# Side-chain swaps in an antibody Fv against a Neisseria DNA-binding protein

The target was a DNA-binding protein from Neisseria, possibly a single domain of it.

Target sequence: MRRQAIDFKPLPYPQTPETAAAWFRKHGVCKAHWARYFGFERTVVEHLLRGKLKGNYGQSHEAAVKLGLKESV

Starting Fv, numbered sequentially along each chain: VH: QVQLQQPGAELVKPGTSMKLSCKASGYTFTDYDMHWVKQRPGQGLEWIGMIIPKIDYTKYNENFKSKATLTVDKSSSTAYMQFSSLTSEDSAVYYCVRPNDDDEESSEALAYWGQGTTLTVSS VL: DIVLTQSPASLAVSLGQRATISCRASESLLDDGVDFLHWYQQKPGQPPKLLIFRGTDLQSGIPVRFSGSGSRTDFTLTINPVEADDVATYYCHQTMQDPDTFGSGTKLEIK

Predicted starting complex, target first:
């Protein structure tokens, strides 16, 4: 199967942590590189994807929006 | 080479406050989280919490949330753990620990350990 | 909290034989194809030393006679062949859910 080249783009809303994590796997996108591209700490992104962080404030909220876990207003 | 330097021992009286230090070298301090782990004599390991130095974000094991405060001083590449009101139950070895170097699949496995500080709380 | 149950609590193994240490998790540690289970060796007076991460991945500098297997809730550390330098306590550790938790340890001795 040919690996799809994925541009570094936000995930579409809505996502759950589970569907967002699957998105990275489906598109062959490295979470750490995606995080770096958008200026996020990799731990913040990975904790959001594993449900260890709610994404209510600061960088965690910005990352949650880009991951499609929260709606952009 | 990654090194985490901790004082070897601290002897304190009950009811005091104390700040344990962990001086990091051999890597860019703000690129990695710092974790803290407790080990009582003859017992297993307990995770205390972690801090992301660049954004000053912390998480705590609920059992330690009222006991310990994690901070960093980025200018000196030093992590700290501050105790509130020590008791004899706080006597243990305390480790600072940095996660593994993994680029693609972060596991948060704890690869780089300080030598530990043996804290003794004694009347 | 995820409970990690190690067995046995201690074992004695002859030099050159196989040691097998079990870690069972109260919940699956598998997420997105990765098992968040890690193994450490600790000798008296020393900090723990990372041996295996993500269930099966050998840490740099660790001899190949250490191997990890299993997935989800059932994990095994295998030491084969056992050498005198392997006398230590072994811990499993999960990073799947907050808080991180450790197994209670398995003490390996040479008989």
């Amino acid at each position: 199967m040919r690996r799809q080249a994925i541009d570094f783009k936000p995930l579409p809303y809505p996502q759950t942590p589970e569907t967002a994590a699957a998105w990275f796997r489906k598109h062959g996108v490295c979470k750490a590189h995606w995080a770096r591209y958008f200026g996020f700490e990799r731990t913040v992104v990975e904790h959001l994807l594993r449900g260890k962080l709610k994404g209510n404030y600061g960088q965690s909220h910005e990352a949650a929006v880009k991951l499609g876990l929260k709606e952009s207003v | 080479q990654v090194q985490l330097q901790q004082p070897g021992a601290e002897l304190v009286k009950p009811g005091t406050s104390m700040k344990l230090s962990c001086k990091a070298s051999g890597y860019t301090f703000t690129d990695y989280d710092m974790h803290w782990v407790k080990q009582r004599p003859g017992q297993g390991l307990e995770w205390i919490g972690m801090i992301i130095p660049k954004i000053d974000y912390t998480k705590y094991n609920e059992n330690f949330k009222s006991k310990a405060t994690l901070t960093v001083d980025k200018s000196s590449s030093t992590a700290y753990m501050q105790f509130s009101s020590l008791t004899s139950e706080d006597s243990a070895v305390y480790y600072c620990v940095r996660p593994n170097d993994d680029d693609e699949e972060s596991s948060e496995a704890l690869a780089y350990w300080g030598q530990g500080t043996t804290l003794t709380v004694s009347s | 909290d995820i409970v990690l149950t190690q067995s046995p609590a201690s074992l004695a193994v002859s030099l050159g034989q196989r040691a097998t240490i079990s870690c069972r998790a109260s919940e699956s540690l598998l997420d997105d194809g990765v098992d968040f289970l890690h193994w450490y060796q600790q000798k008296p007076g020393q900090p723990p030393k990372l041996l295996i991460f993500r269930g099966t991945d050998l840490q740099s500098g660790i001899p190949v006679r250490f191997s990890g297997s299993g997935s989800r809730t059932d994990f095994t550390l295998t030491i084969n062949p056992v050498e005198a330098d392997d006398v230590a306590t072994y811990y499993c550790h999960q990073t799947m859910q907050d808080p991180d938790t450790f197994g209670s340890g398995t003490k390996l001795e040479i008989k």

All structures, and all judgments of whether a swap helped, hurt or preserved binding, were computed rather than measured.

## Light Asp31→Asn

With light Asp31→Asn, the modelled interface deteriorated sharply, and no reliable pose emerged. Asp31, in CDR-L1, had only grazed target Arg50. Asparagine is similar in shape but neutral, so the loss suggested that attraction between the charges mattered even without close contact.

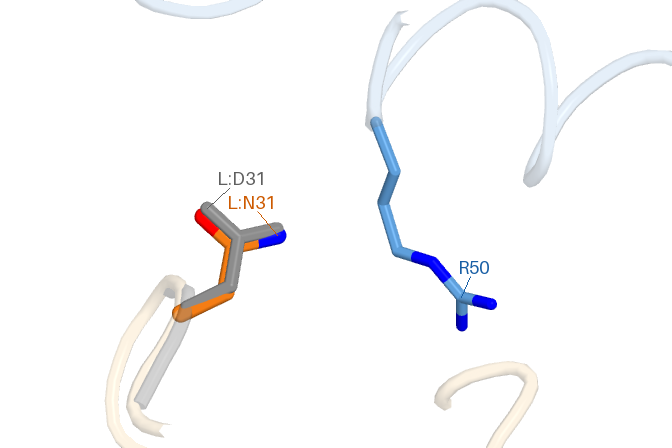
Light Asp31→Asn overlaid on the earlier pose near target Arg50, with the old side chain gray, the new one orange and the target blue. Throughout, dashed lines are the polar contacts of just the one model drawn; the discussion ignores those that don't recur across predictions.

## Heavy Glu104→Lys

Heavy Glu104→Lys gave a far poorer predicted binder that could not be placed with confidence. The CDR-H3 glutamate had lain at the fringe of target Cys30 and Arg42. Reversing its charge may have introduced repulsion from the arginine.

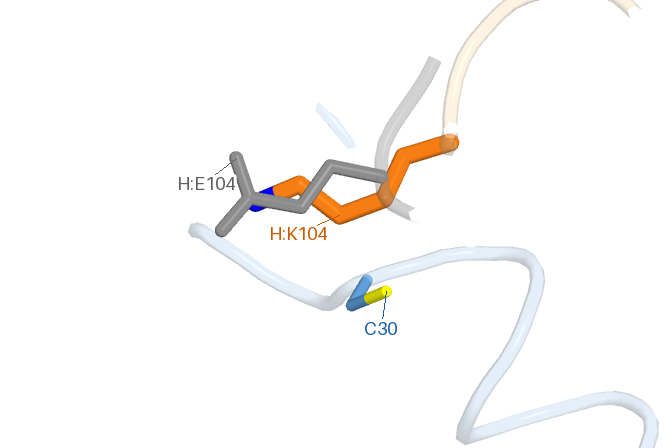
Heavy Glu104→Lys beside target Cys30.

## Heavy Lys54→Arg

The modelled interface improved with heavy Lys54→Arg, and this candidate became the baseline. Both residues packed against target Glu41 from CDR-H2 and formed a salt bridge with it. The contacts did not explain the gain, although arginine's broad, flat guanidinium group may pair better with a carboxylate.

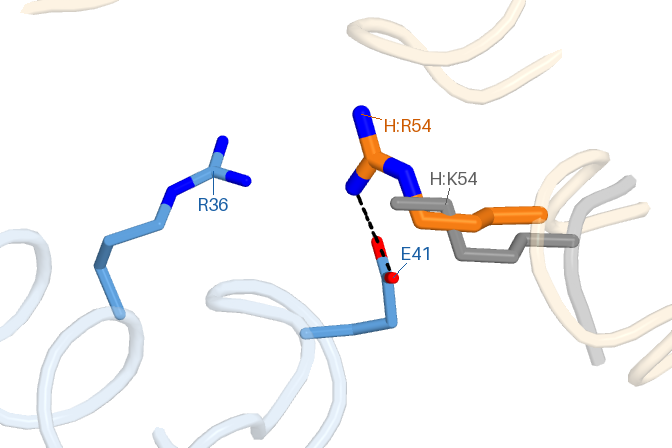
Heavy Lys54→Arg with target Arg36 and Glu41.

## Heavy Arg54→Glu and light Phe36→Tyr

Combining heavy Arg54→Glu with light Phe36→Tyr produced a much poorer predicted binder with no dependable pose. Arg54 had paired with target Glu41, while Phe36, in CDR-L1, had rested against target Arg50. Setting one glutamate opposite another was the likelier problem, though this candidate could not separate the swaps.

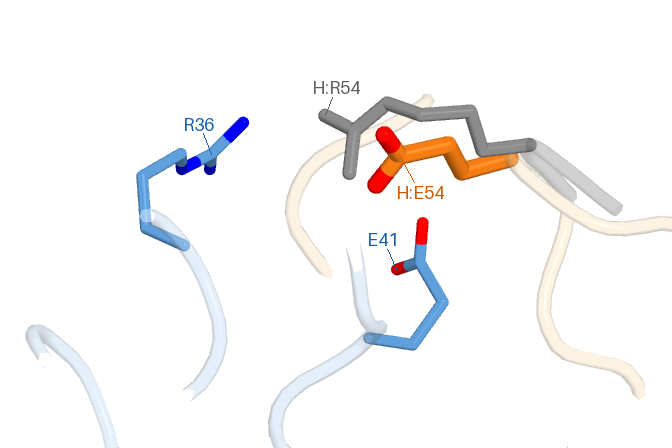
Heavy Arg54→Glu overlaid on the earlier pose, with target Arg36 and Glu41.

## Heavy Ile52→Tyr and heavy Glu104→Tyr

Heavy Ile52→Tyr with heavy Glu104→Tyr caused a severe deterioration, leaving the modelled pose uncertain. Ile52, in CDR-H2, had fitted against target Glu41 and Thr43, where a large ring might not be accommodated. The other swap again removed an acid near target Arg42, and either could have been responsible.

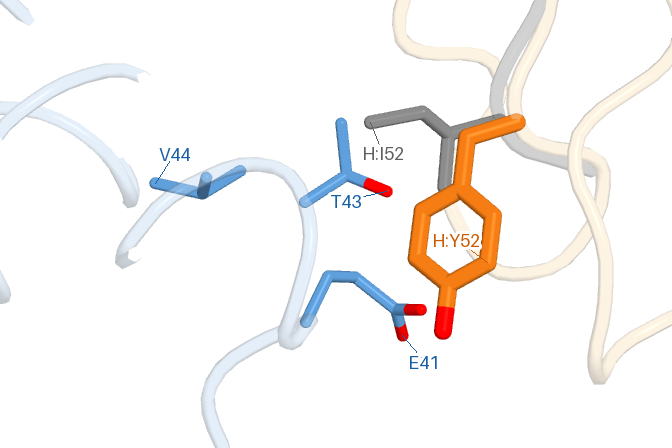
Heavy Ile52→Tyr overlaid on the earlier pose, with target Glu41, Thr43 and Val44.

## Heavy Asn100→Tyr

Heavy Asn100→Tyr left predicted binding essentially unchanged and was not retained. Neither residue at this CDR-H3 position touched the target consistently. Nearby, the salt bridge to target Arg42 shifted from heavy Asp102 to heavy Asp101, apparently an even exchange.

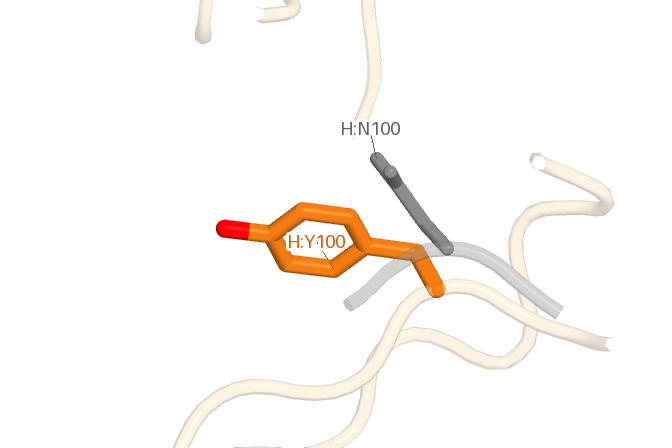
Heavy Asn100→Tyr, with no target residue close enough to draw.

## Heavy Ile52→Gln and heavy Glu108→Thr

The candidate carrying heavy Ile52→Gln and heavy Glu108→Thr was a far poorer predicted binder and lacked a credible pose. Glu108, in CDR-H3, had hydrogen-bonded to target His47 and formed salt bridges with target Arg50 and Lys52, which a short, neutral threonine could not reproduce. Glutamine also made the packing surface at heavy position 52 more polar, so the cause remained ambiguous.

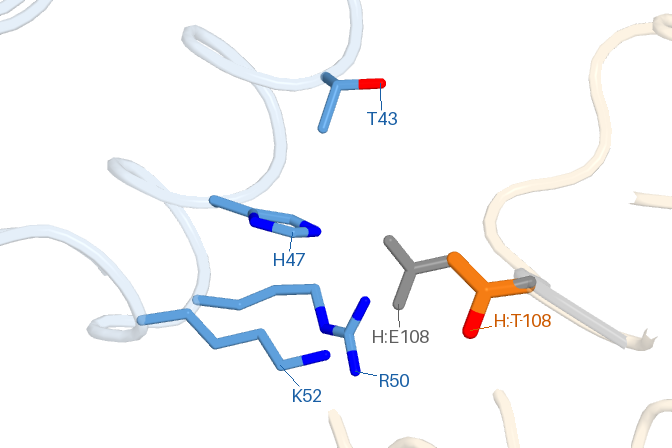
Heavy Glu108→Thr overlaid on the earlier pose, with target Thr43, His47, Arg50 and Lys52.

## Heavy Asp33→Asn and heavy Glu105→Ser

After heavy Asp33→Asn and heavy Glu105→Ser, the modelled interface deteriorated greatly and no pose was trustworthy. Asp33, in CDR-H1, had packed against and hydrogen-bonded to target Thr43, whereas Glu105, in CDR-H3, had merely brushed target Arg42. Both swaps removed negative charge, plausibly weakening attraction to a largely basic surface.

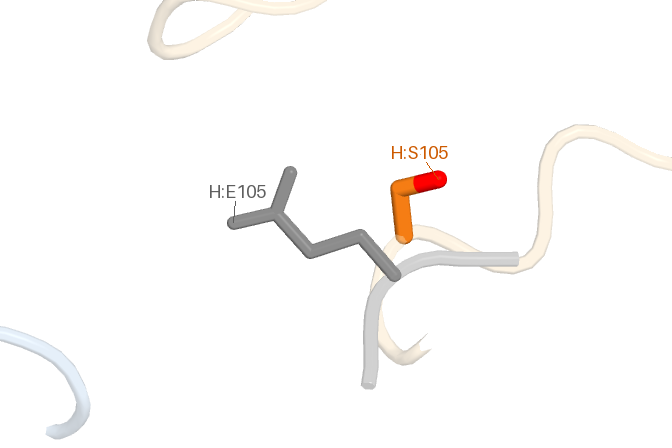
Heavy Glu105→Ser overlaid on the earlier pose, with no target residue within drawing range.

## Heavy Ile55→Leu and light Phe36→Met

Heavy Ile55→Leu plus light Phe36→Met yielded a much poorer predicted binder whose placement was unresolved. Ile55, in CDR-H2, had packed on target Glu41, and Phe36 on target Arg50. Both replacements were hydrophobic, suggesting that shape mattered, whether isoleucine's branching or the flat ring against arginine.

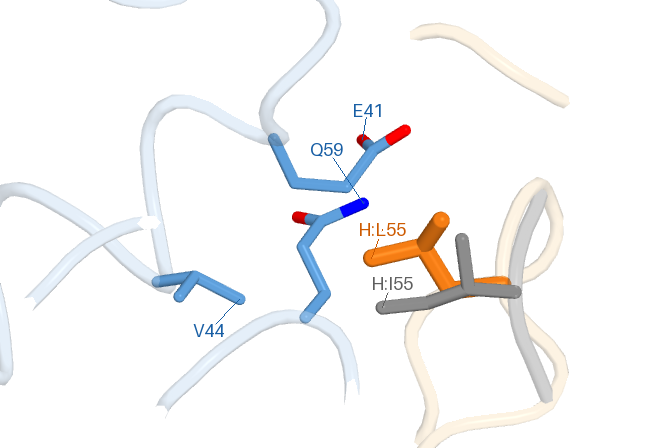
Heavy Ile55→Leu overlaid on the earlier pose, with target Glu41, Val44 and Gln59.

## Heavy Tyr32→His and light Phe36→Tyr

Heavy Tyr32→His together with light Phe36→Tyr made a better predicted binder, and both entered the baseline. Heavy position 32, in CDR-H1, had no persistent target contact before or after. Light Tyr36 kept a ring against target Arg50, an arrangement suited to cation–π attraction. At target Arg42, heavy Asp101 gained a backbone hydrogen bond and heavy Asp102 lost its salt bridge.

Neither swap could be credited alone. However, tolerance of light Tyr36 here pointed further to heavy Glu54 as the cause of the earlier loss.

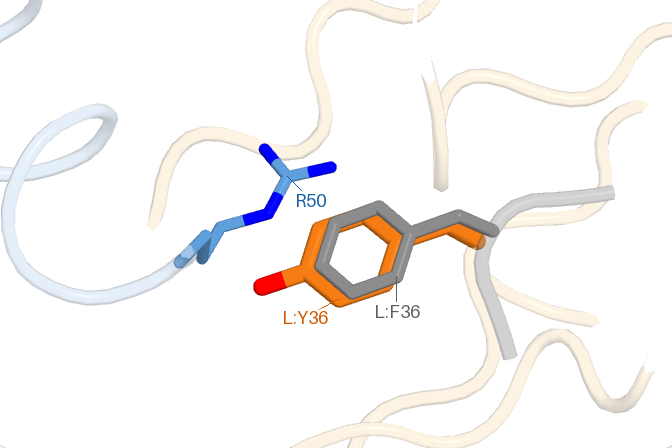
Light Phe36→Tyr against target Arg50.

## Light Asp98→Gly

A steep deterioration of the modelled interface followed light Asp98→Gly, with no convincing pose. Asp98, in CDR-L3, had formed a salt bridge with target Lys52. Glycine removed both the charge and the side chain, and may also have loosened the loop.

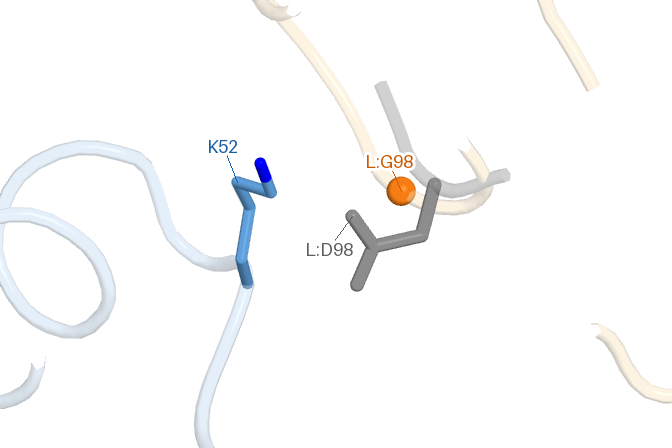
Light Asp98→Gly overlaid on the earlier pose beside target Lys52.

## Heavy Asn100→Tyr and light Asp100→His

Pairing heavy Asn100→Tyr with light Asp100→His improved the modelled interface and set a new baseline. Heavy Tyr100 again stayed clear of the target. Light His100, in CDR-L3, just reached target Lys52, where the aspartate had made no lasting contact. Heavy Lys59 gained packing on target His47 and Leu53. Backbone hydrogen bonding to target Arg42 appeared at heavy Asp102 and disappeared at heavy Asp101 and Glu104, and the latter also left target Cys30.

Because the tyrosine alone had been neutral on an earlier baseline, the histidine or the combination probably mattered, perhaps indirectly. Evidently not every binder acid was needed.

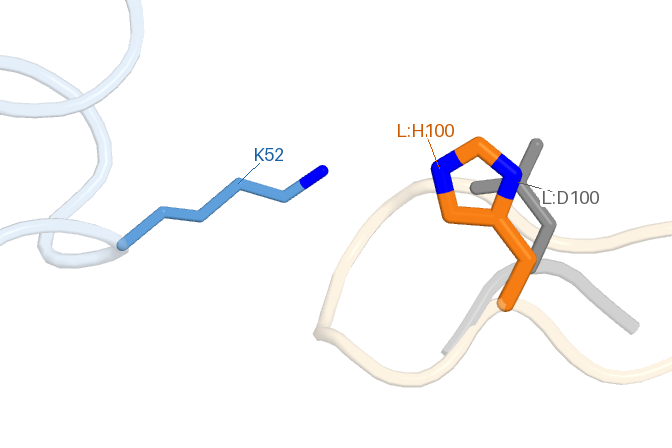
Light Asp100→His near target Lys52.

## Heavy Asp103→Gly and heavy Glu108→Asp

Heavy Asp103→Gly with heavy Glu108→Asp was a far poorer predicted binder. In the baseline, Asp103 of CDR-H3 had packed against and hydrogen-bonded to target His33 and formed a salt bridge with target Arg36. Glycine kept only the backbone hydrogen bond to target Arg42. Asp108 preserved the glutamate's links to target His47, Arg50 and Lys52, which implicated position 103, although the shorter acid may have contributed. New salt bridges elsewhere did not compensate.

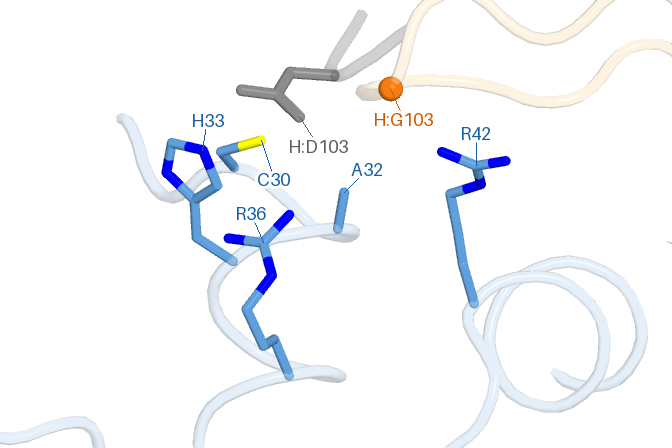
Heavy Asp103→Gly with target Cys30, Ala32, His33, Arg36 and Arg42.

## Heavy Asp33→Tyr and heavy Lys59→Gln

The modelled interface deteriorated drastically with heavy Asp33→Tyr and heavy Lys59→Gln, and no reliable pose remained. Lys59, in CDR-H2, had packed on target His47 and Leu53 while hydrogen-bonding to His47 and the target Lys52 backbone. Glutamine may have lacked the reach, or tyrosine may have crowded target Thr43 where Asp33 had bound.

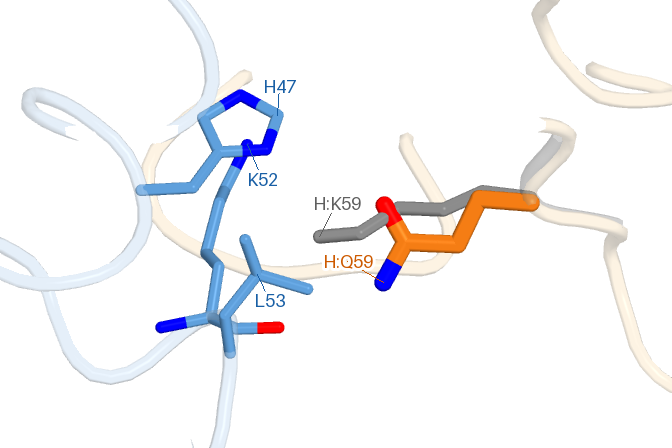
Heavy Lys59→Gln overlaid on the earlier pose, with target His47, Lys52 and Leu53.

## Light Met96→Gln and light Asp98→Leu

Light Met96→Gln and light Asp98→Leu together gave a poorer predicted binder. Met96, in CDR-L3, had skimmed target Arg50 and Lys52, whereas glutamine hydrogen-bonded to Arg50. Leu98 still packed on target Lys52 but could not form the salt bridge, and heavy Lys59 lost its contacts with target His47 and Leu53. These losses apparently outweighed the gains, which included a salt bridge between light Asp31 and target Arg50.

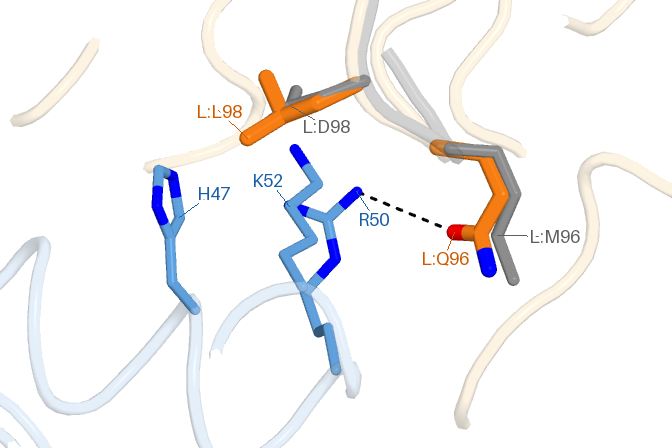
Light Met96→Gln and Asp98→Leu with target His47, Arg50 and Lys52.

## Heavy Asp103→Tyr and light Met96→Asp

With heavy Asp103→Tyr and light Met96→Asp, the modelled interface deteriorated. Tyr103 retained the contacts with target His33 and Arg42 but gave up the salt bridge to target Arg36. Light Asp96 made a backbone hydrogen bond to target Arg50 without pairing its charge. The missing Arg36 bridge, shared with the Gly103 candidate, was a plausible cause, though neither candidate isolated it.

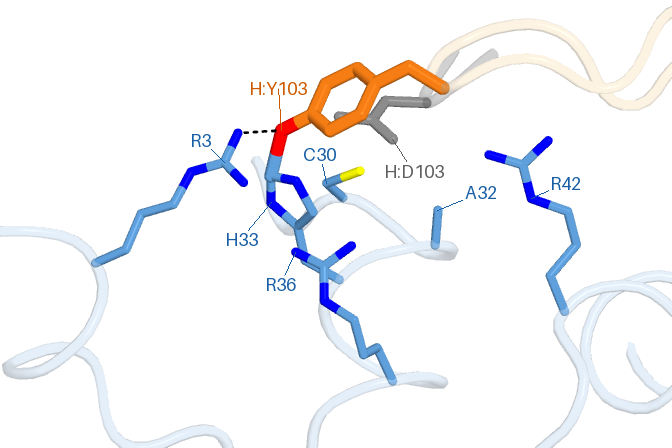
Heavy Asp103→Tyr with target Arg3, Cys30, Ala32, His33, Arg36 and Arg42.

## Heavy Ile55→Val

Heavy Ile55→Val resulted in a poorer predicted binder. Valine, one carbon smaller, still packed on target Glu41, but its neighbors shifted. Heavy Tyr57 gained contacts with target Val44 and His47, while heavy Lys59 lost its His47 hydrogen bond and its packing on target Leu53. Isoleucine's exact shape may have helped to seat CDR-H2.

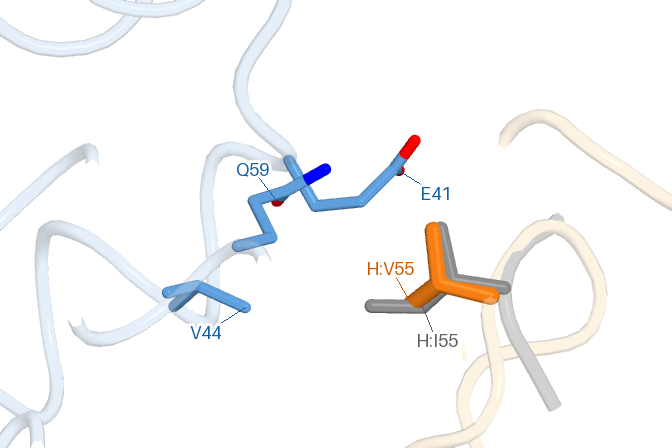
Heavy Ile55→Val with target Glu41, Val44 and Gln59.

## Heavy Asp102→Ile

Heavy Asp102→Ile made the Fv a much poorer predicted binder, without a well-defined pose. Asp102 had held target Arg42 through a backbone hydrogen bond, which did not by itself explain the sensitivity. A branched hydrophobic residue may have distorted CDR-H3 or removed useful charge near the arginine.

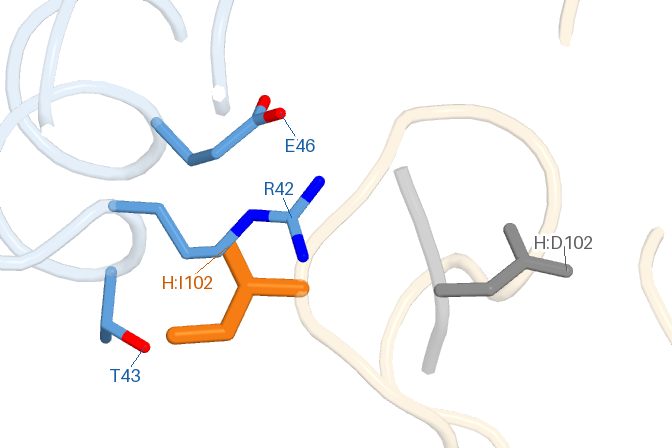
Heavy Asp102→Ile overlaid on the earlier pose, with target Arg42, Thr43 and Glu46.

## The resulting design

The best design carried heavy Tyr32→His, Lys54→Arg and Asn100→Tyr, with light Phe36→Tyr and Asp100→His. It was a far better predicted binder than the starting Fv, and its interface was modelled with confidence.

Final sequence: VH: QVQLQQPGAELVKPGTSMKLSCKASGYTFTDHDMHWVKQRPGQGLEWIGMIIPRIDYTKYNENFKSKATLTVDKSSSTAYMQFSSLTSEDSAVYYCVRPYDDDEESSEALAYWGQGTTLTVSS VL: DIVLTQSPASLAVSLGQRATISCRASESLLDDGVDYLHWYQQKPGQPPKLLIFRGTDLQSGIPVRFSGSGSRTDFTLTINPVEADDVATYYCHQTMQDPHTFGSGTKLEIK

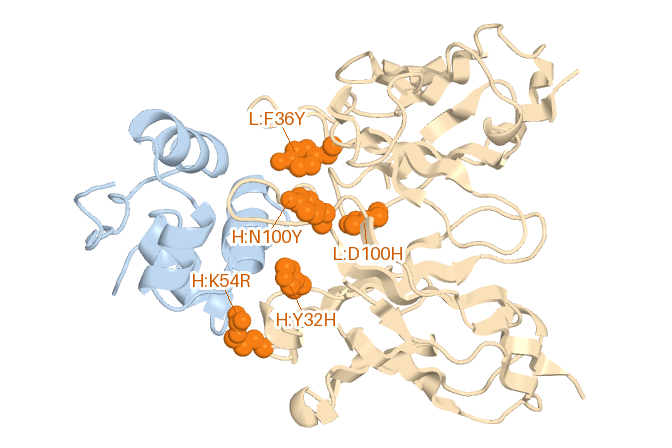
The final complex, with the target pale blue, the binder pale orange and side chains that differ from the start as orange spheres.

## What the target wants from a binder

The predictions favored acids facing the target's basic residues: heavy Asp103 at Arg36 and His33, heavy Glu108 at His47, Arg50 and Lys52, and light Asp98 at Lys52. Peripheral acids also appeared important, notably light Asp31 and heavy Asp102 and Glu104. Light Asp32 paired with target Arg25 but was never varied.

Target Glu41 favored the opposite charge, with arginine preferred to lysine at heavy position 54, flanked by heavy Ile52 and Ile55. The best model also kept heavy Asp33 on target Thr43, the long heavy Lys59 across target His47 and Leu53, and an aromatic ring at light position 36 against target Arg50.

The predictions argued against removing acids near the basic residues, placing an acid opposite target Glu41, or reshaping the packed isoleucines, although much of this evidence came from paired swaps. They favored keeping the existing charge pairs while making conservative swaps at contacts or varying positions just outside them.